The target is an AlpA family transcriptional regulator from Pseudomonadaceae.

Target sequence: MAAHTNPVQLPRRFIKLAQVKEYTSLSTSEIYRRIAAGTFPKQVKLGPKSSCFVESEVLAWCEQMAAQREVA

Starting antibody Fv, with each chain numbered sequentially: VH: QVQLVESGGGVVQPGRSLRLSCAASGFTFSKNFMHWIRQSPGKGLEWVAIIMRSLGLRYYADSVKGRFTISRDNSKNTLYLQMNSLRAEDTAVYYCAKQLQKRGFFTFNMDVWGQGTTVTVSS VL: DIQMTQSPSTLSTSVGDRVTITCRASQSVYDRFAWYQQKPGKAPKLLIYKASNLESGVPSRFSGSGSGTEFTLTISSLQPDDFATYYCQQAFQGITFGQGTKLEIK

Here is the predicted structure of the unmutated complex.
């Protein structure tokens, strides 16, 4: 199969939970269950009421799950 | 034991191309992310590129974007770096490295490095 | 880009001394931080990941501390084998290394 990506720099931005759910197709409860189990990237706090996820870490998780081929 | 061996370095003129190889053994190559890092005289360490795994996600440092291509052949346990349009500032020792694999680890550190191969770009 | 600044550039000290090397990030990298050791003619070796976790096989005299923007590598009792250059690295956004700290044993 042909090359599927153009070279791009590592993502350098924060994403909110909505974007994480879009990338992973996981529910909110499943994301936090996996965080508690140590099997999903933990959010970072930007302030007292503000948290986010590191996009490159979430994409790395997605790549690791694709490698296992058992997400279903 | 995990082992990485780079090859393909040499002396080339500016504007030319070179292809580096990295032979991997001692771990499940196809399930691991792989990096290229270079070290130039006086500049220290510079990350160059990563290839994740079967989805083929690839990322590059700005200094090499558009000129270098990272690729892998999982059937041969081999990582590649195609370097086009070489410049004097690309002169360095090039290392391949294995992504640190630990349960629950999703950031980017390199736990095993090869011995390096030297690329010299000069007229 | 996140810039990593190490200090000092070179440190001369005696066997048995407690040594600290500092790395400062231009913005918070939280705990996405590591230390590497490089001896002459060899590739870097991972010492510390996630700011404070000792990699397998690394002597317990090495420790890492800090979070956010300030990080310290400590060698509690310097040994002759510790002569090397030490590099910090962040992986919060992109991947960048410090310029290195050369440790010279007198």
């Amino acid at each position: 199969m042909a090359a599927h990506t153009n070279p791009v720099q590592l993502p350098r931005r924060f994403i909110k939970l909505a974007q994480v759910k879009e990338y992973t197709s996981l529910s909110t409860s499943e994301i936090y269950r996996r965080i508690a189990a140590g099997t999903f990237p933990k959010q970072v706090k930007l302030g007292p009421k503000s948290s986010c996820f590191v996009e490159s870490e979430v994409l790395a998780w997605c790549e690791q799950m694709a490698a296992q081929r058992e997400v279903a | 034991q995990v082992q990485l061996v780079e090859s393909g370095g040499g002396v080339v003129q500016p504007g030319r191309s070179l292809r580096l190889s990295c032979a991997a053994s001692g771990f499940t190559f196809s399930k691991n992310f792989m990096h290229w890092i270079r070290q130039s005289p006086g500049k220290g360490l510079e990350w160059v590129a990563i290839i994740m795994r079967s989805l083929g996600l690839r990322y590059y440092a700005d200094s090499v974007k558009g000129r270098f291509t990272i690729s892998r052949d999982n059937s041969k346990n081999t990582l590649y770096l195609q370097m086009n349009s070489l410049r004097a500032e690309d002169t360095a020792v090039y290392y391949c490295a294995k992504q640190l694999q630990k349960r629950g680890f999703f950031t980017f550190n390199m736990d095993v490095w090869g011995q390096g191969t030297t690329v010299t770009v000069s007229s | 880009d996140i810039q990593m600044t190490q200090s000092p550039s070179t440190l001369s000290t005696s066997v048995g001394d407690r040594v600290t090397i500092t790395c400062r990030a231009s913005q918070s990298v939280y705990d996405r931080f590591a230390w590497y050791q490089q001896k002459p003619g060899k590739a870097p070796k991972l010492l510390i990941y996630k700011a404070s976790n000792l990699e397998s096989g690394v002597p317990s005299r090495f420790s890492g501390s800090g979070s956010g923007t300030e990080f310290t590598l400590t060698i509690s009792s310097l040994q002759p084998d510790d002569f090397a250059t030490y590099y910090c690295q962040q992986a919060f956004q992109g991947i960048t290394f410090g310029q290195g700290t050369k440790l010279e044993i007198k």

All structures and binding outcomes here are computed predictions rather than measurements.

The first design makes the change VH Phe105Asn in CDR-H3, where the phenylalanine only grazes target Gln64. Predicted affinity is similar to that of the start, which remains the running best. The asparagine finds no steady contact, and the ring it replaces probably contributes little.

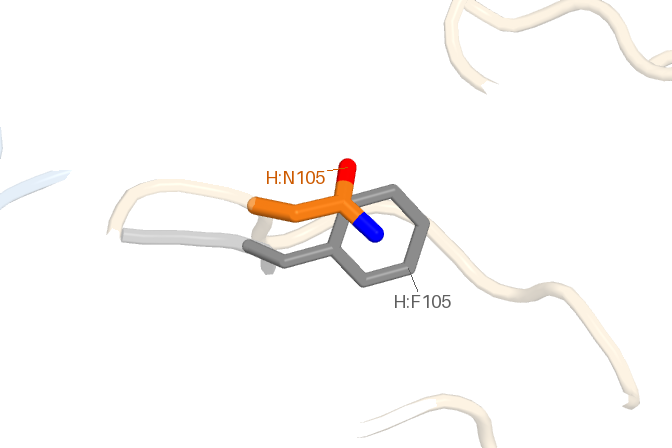
VH Phe105Asn, with the old side chain gray and the new one orange; target residues, blue in close-ups, are too distant to appear here. These views use one predicted model apiece and draw its polar contacts as dashes; a bond that most other predictions lack is treated as absent in the text.

VH Gly56Lys changes a CDR-H2 glycine that brushes target Thr5 and Glu63. Per the model, it probably boosts affinity, and it becomes the running best. The lysine has no steady target contact, and although VL Phe92 gains packing against target Val44, the contacts do not clearly explain the improvement.

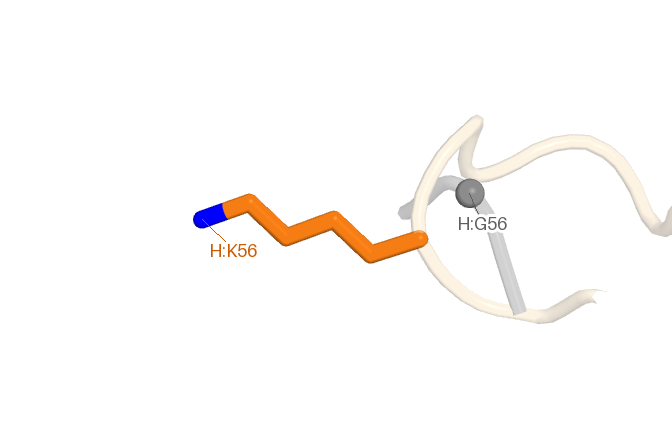
VH Gly56Lys, with the old binder laid onto the new pose.

The next design pairs VH Tyr59Ser with VH Thr107Asn. The CDR-H2 tyrosine lies along the target loop from Val8 to Pro11, while the CDR-H3 threonine hardly reaches target Glu57. The modelled association is about unchanged, so neither change is kept. Serine gives up the loop contacts and VH Tyr60 loses its backbone bond to target Val8, but new hydrogen bonds, including one from VH Asn107 to target Glu57, may compensate.

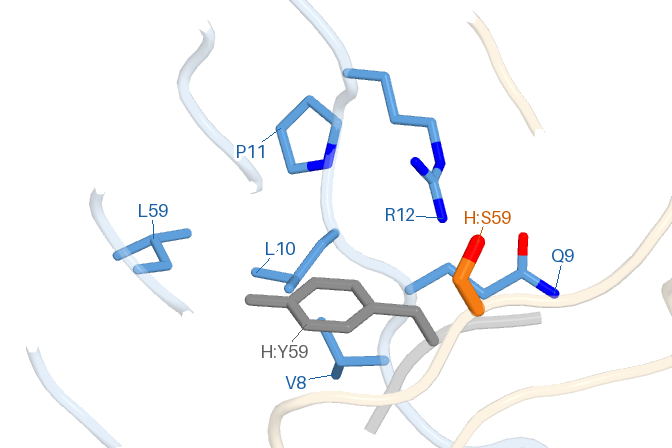
VH Tyr59Ser beside target residues Val8 to Arg12 and Leu59.

VH Phe105Asn returns, now in a design where the phenylalanine's backbone hydrogen-bonds to target Gln64. Predicted affinity is similar to that of the running best, which stays. The asparagine only skims that glutamine, and contacts elsewhere come and go. Again the ring appears dispensable.

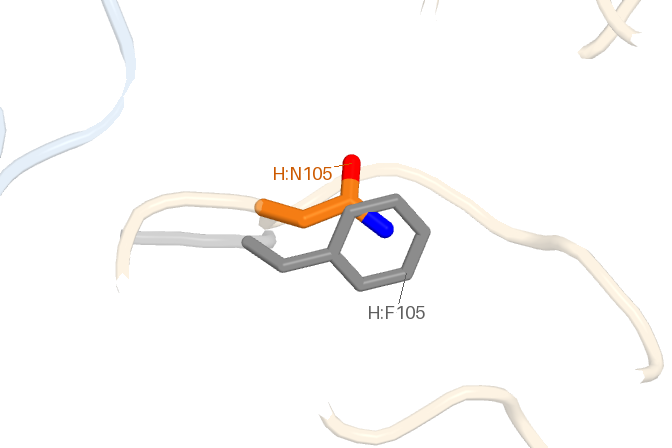
VH Phe105Asn, with no target residue near enough to draw.

VH Tyr59Leu and VL Arg32Trp replace the tyrosine on the target's Val8 to Pro11 loop and a CDR-L1 arginine salt-bridged to target Glu57. Per the model, the pair probably lowers affinity sharply, and it is dropped. No reliable pose emerges. Losing the charge pair is a plausible cause, but the two changes cannot be separated.

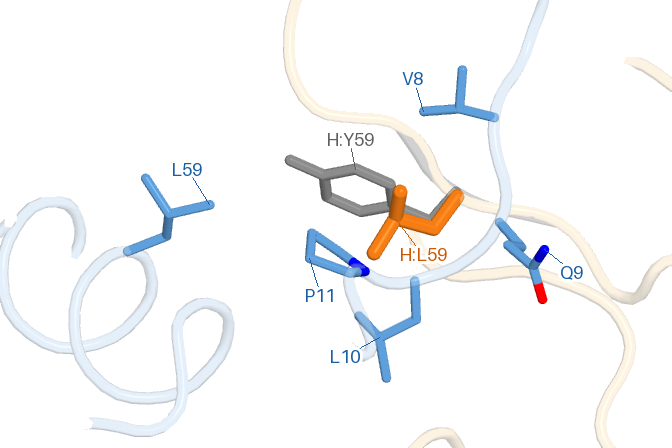
VH Tyr59Leu laid onto the earlier pose, near target Val8 to Pro11 and Leu59.

VH Tyr59His changes the same tyrosine, together with VH Phe108Tyr in CDR-H3, where the phenylalanine rests on target Ser56 and Ala60. The modelled association weakens, and the running best stands. Histidine hydrogen-bonds to the backbone of target Gln9 but loses Val8, while the new tyrosine bonds to the backbone of target Ser56 but loses Ala60. The added bonds may not repay the lost packing.

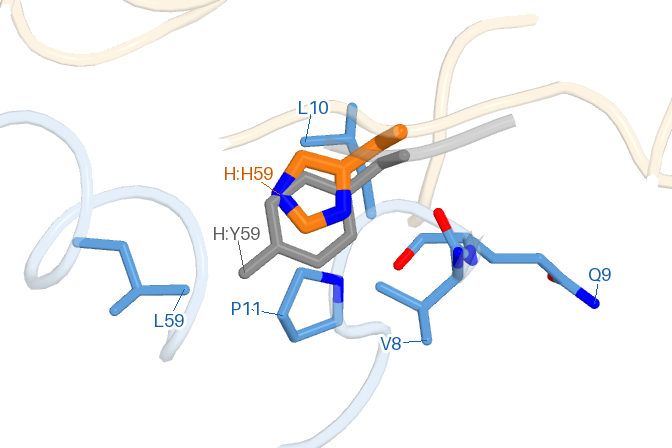
VH Tyr59His with target Val8 to Pro11 and Leu59.

VH Phe108Tyr then comes alone, adding a hydroxyl to the ring over target Ser56 and Ala60. Predicted affinity is similar, and the change is not kept. The tyrosine retains both contacts, reaches target Leu10 and hydrogen-bonds to the Ser56 backbone. This suggests that the preceding loss depends on VH His59.

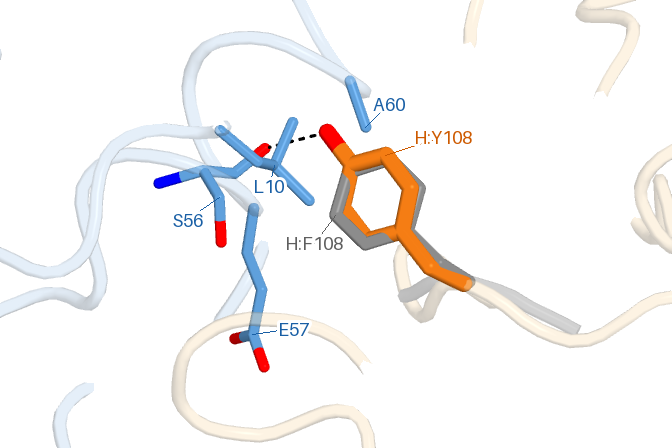
VH Phe108Tyr with target Leu10, Ser56, Glu57 and Ala60.

VH Arg53Trp comes with VH Phe106Asn. The CDR-H2 arginine forms a salt bridge with target Glu70, touches Ala67 and bonds through its backbone to Glu63. The CDR-H3 phenylalanine nestles among target Thr39, Phe40, Pro41, Glu57 and Trp61. Per the model, the pair probably lowers affinity, and it is set aside. Tryptophan keeps the backbone bond and lies against target Ala66, Ala67 and Glu70, while asparagine trades the ring's packing for a hydrogen bond to target Gln64. Either the lost charge pair or the lost aromatic packing could be responsible.

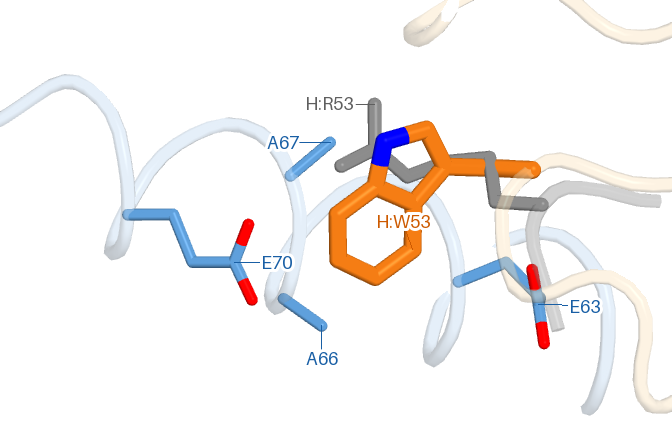
VH Arg53Trp with target Glu63, Ala66, Ala67 and Glu70.

VH Phe105Thr and VH Phe106Ala remove adjacent rings, the first from the residue backbone-bonded to target Gln64, the second from the patch around target Phe40 and Trp61. The modelled association is about the same, and the running best stays. Threonine makes no steady contact and alanine touches only target Glu57, but VH Gly104 gains a backbone bond to target Phe40. The loop may adjust enough to offset the missing rings.

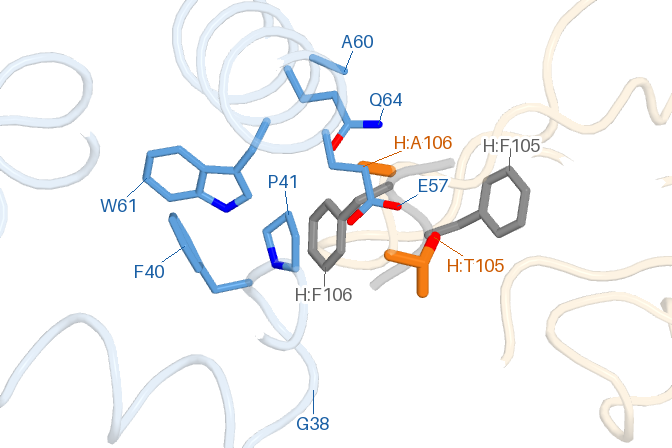
VH Phe106Ala and Phe105Thr near target residues including Phe40, Pro41, Glu57, Trp61 and Gln64.

VH Phe33Met, at a CDR-H1 ring touching target Ala60 and Glu63, is combined with VH Phe108Tyr, at the ring over target Ser56 and Ala60. Predicted affinity is higher, and both changes enter the running best. Methionine holds target Glu63, tyrosine adds target Leu10 and the Ser56 backbone bond, and VH Met52 and Tyr59 now reach target Leu59. Since the tyrosine alone is neutral, the flexible methionine seems to matter, by itself or by helping its partner settle against the helix.

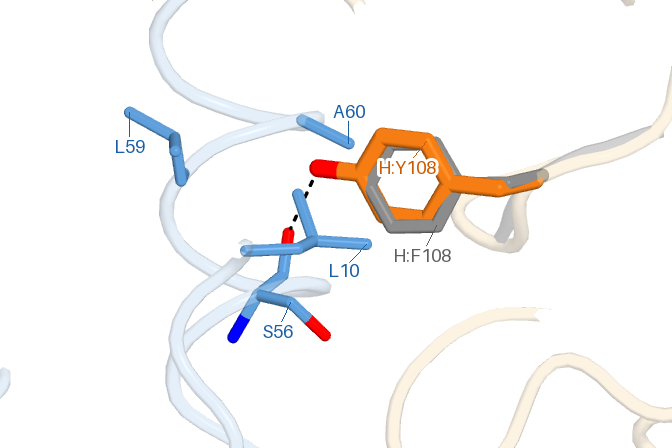
VH Phe108Tyr with target Leu10, Ser56, Leu59 and Ala60.

VH Met52Phe changes a CDR-H2 methionine lying against target Leu59 and Glu63. Per the model, it probably boosts affinity, and it is carried forward. The ring touches the same residues, while VH Met33 gains target Ala60, VH Leu55 gains target Cys62 and some other contacts lapse. A broad, rigid side chain may fill this part of the helix surface better.

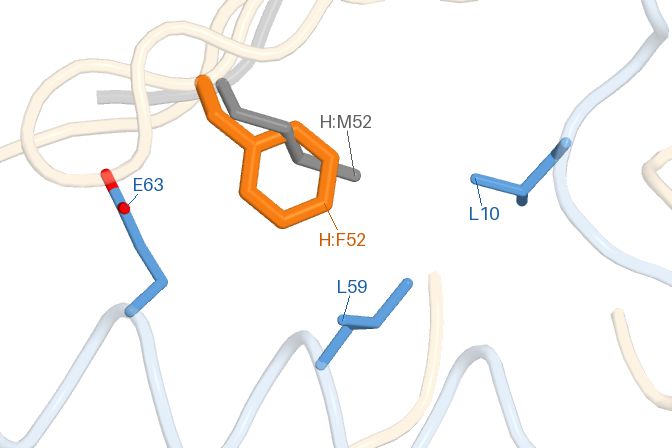
VH Met52Phe with target Leu10, Leu59 and Glu63.

VH Ile50Phe enlarges a CDR-H2 residue that only just meets target Leu10. Relative to the running best, the modelled association is far weaker, and the change is discarded. The ring makes no steady target contact, the pose shifts, and contacts from VH Ser54, Leu55 and Asp62 are lost. The position probably lacks room for a ring.

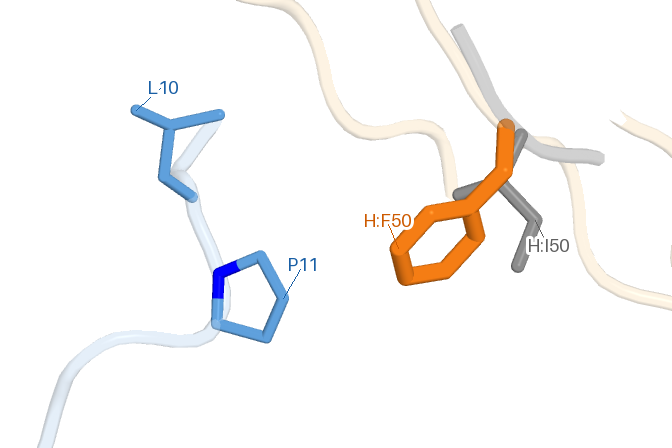
VH Ile50Phe with target Leu10 and Pro11.

VH Phe106Glu puts an acid in place of the ring near target Phe40, Glu57 and Trp61, and VL Arg32Lys changes the salt-bridge partner of that same Glu57. Predicted affinity is far lower, and neither is kept. There is no dependable pose to inspect. The glutamate may repel target Glu57, and lysine may not reproduce arginine's reach and geometry.

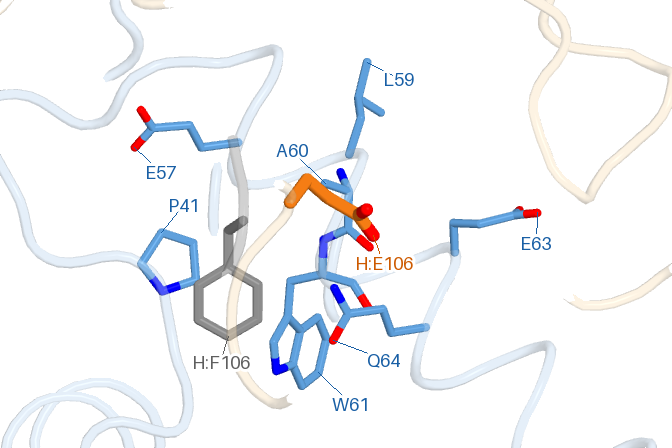
VH Phe106Glu laid onto the earlier pose, near target residues including Pro41, Glu57, Trp61 and Gln64.

VL Ile95Trp changes a CDR-L3 isoleucine that sits against target Leu10. Per the model, it probably lowers affinity greatly, so isoleucine stays. Tryptophan still touches that leucine, but the pose moves and VH Met33, Ser54 and Leu55 lose contacts with the target helix. As at VH position 50, extra bulk near target Leu10 seems to displace the binder.

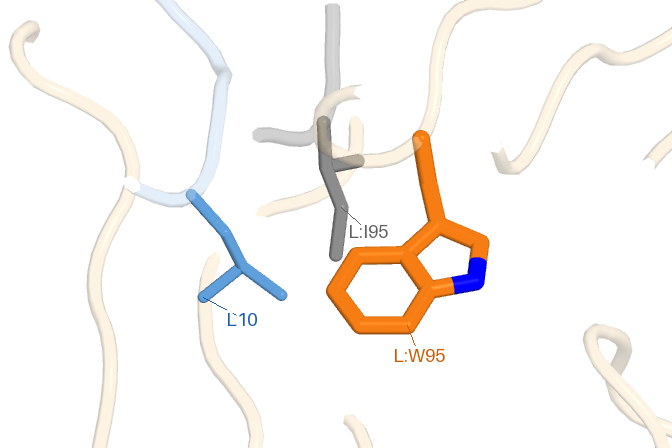
VL Ile95Trp with target Leu10.

VH Lys31Arg changes a CDR-H1 lysine touching target Ala67 and Val71, and VL Phe92Leu changes a CDR-L3 ring touching target Phe14, Val44 and Val54. The modelled association strengthens, making this the running best. Arginine retains only target Val71 and leucine only target Phe14. The contacts do not explain the gain, and neither change can be credited alone.

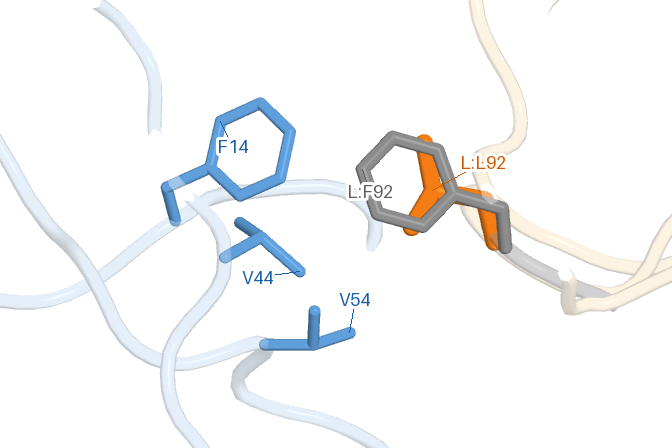
VL Phe92Leu with target Phe14, Val44 and Val54.

VH Gly104Ser, at a CDR-H3 glycine that grazes target Gly38, accompanies VL Arg32Asn, at the salt bridge to target Glu57. Predicted affinity is far lower, and the pair is dropped. The model cannot place the binder with confidence. A short, neutral asparagine cannot form the salt bridge, though serine might also restrict the loop's shape.

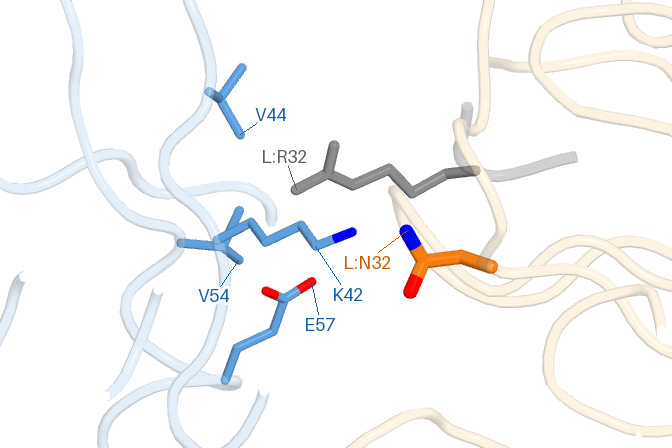
VL Arg32Asn with target Lys42, Val44, Val54 and Glu57.

VH Tyr108Phe removes the hydroxyl from the residue bonded to the target Ser56 backbone, while VL Arg32Tyr replaces the arginine paired with target Glu57. Per the model, affinity probably falls steeply, and the running best stands. Phenylalanine touches target Leu10 and Ser56 without the bond. The new tyrosine contacts target Val44 and Val54 and hydrogen-bonds to Glu57, but VH contacts along the helix are lost. A neutral hydrogen bond may be a poor substitute for the charge pair, although the VH change could contribute.

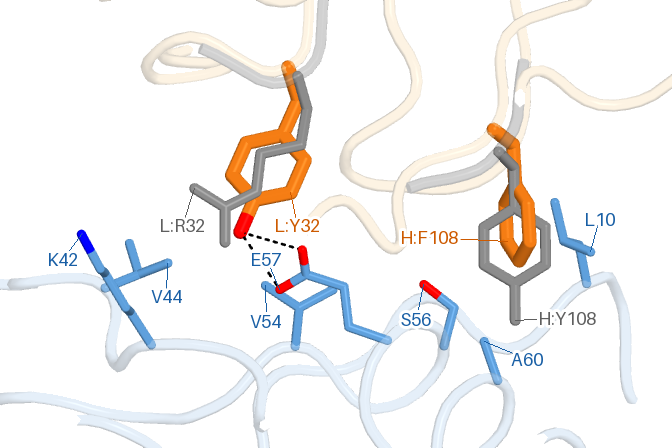
VL Arg32Tyr and VH Tyr108Phe near target residues including Leu10, Val44, Val54, Ser56 and Glu57.

VL Phe33Leu changes a CDR-L1 residue with no steady target contact, and VL Gln93Leu changes a CDR-L3 glutamine that lies against target Arg12 and bonds to its backbone. The modelled association is about unchanged, and neither is kept. VL Leu33 stays out of contact, while VL Leu93 loses the bond but spreads over target Arg12, Arg13 and Phe14, possibly an even trade.

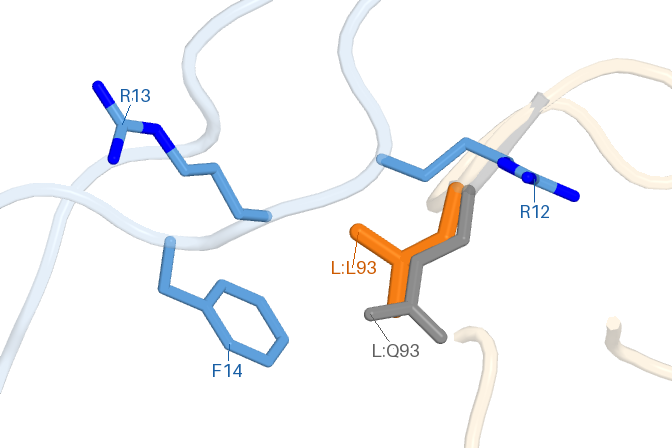
VL Gln93Leu with target Arg12, Arg13 and Phe14.

The best design overall carries VH Lys31Arg, Phe33Met, Met52Phe, Gly56Lys and Phe108Tyr with VL Phe92Leu. It is predicted to bind far better than the start, with a confidently modelled interface.

Final design: VH: QVQLVESGGGVVQPGRSLRLSCAASGFTFSRNMMHWIRQSPGKGLEWVAIIFRSLKLRYYADSVKGRFTISRDNSKNTLYLQMNSLRAEDTAVYYCAKQLQKRGFFTYNMDVWGQGTTVTVSS VL: DIQMTQSPSTLSTSVGDRVTITCRASQSVYDRFAWYQQKPGKAPKLLIYKASNLESGVPSRFSGSGSGTEFTLTISSLQPDDFATYYCQQALQGITFGQGTKLEIK

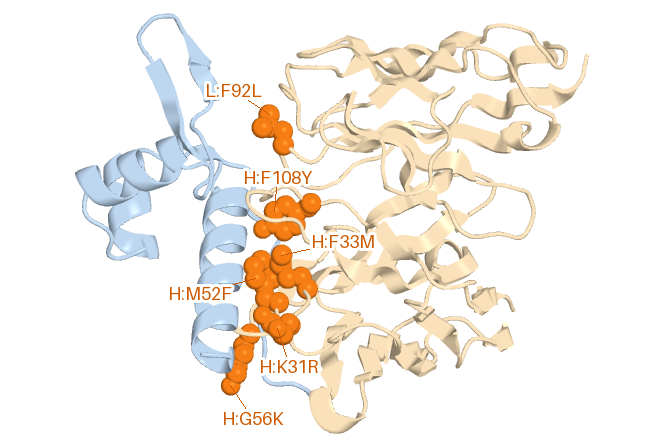
The whole final complex, with the target pale blue, the binder pale orange and side chains that differ from the start as orange spheres.

The predictions favor a binder that covers the target's helical face from Ser56 to Val71 with hydrophobic side chains and pairs its flanking acids with arginines. Target Leu59 and Glu63 suit phenylalanine at VH 52, supported by methionine at VH 33 together with tyrosine at VH 108. The backbone of VH 53 to 55 bonds to target Glu63, and VH Arg53 meets target Glu70. VL Arg32, opposite target Glu57, looks especially worth keeping: every design replacing it fares far worse, though each carries a second change.

On the target loop around Leu10, the predictions favor retaining VH Tyr59 and the moderately sized isoleucines at VH 50 and VL 95. They also favor VH Lys56 and the pairing of VH Arg31 with VL Leu92, for reasons the contacts leave open. VH 105 and VL 93 appear tolerant. VH Phe106 covers the patch around target Phe40 and Trp61, yet alanine is tolerated there alongside VH Thr105. The predictions argue against large rings at VH 50 or VL 95, against giving up VL Arg32 and, less certainly, against polar or acidic side chains at VH 106.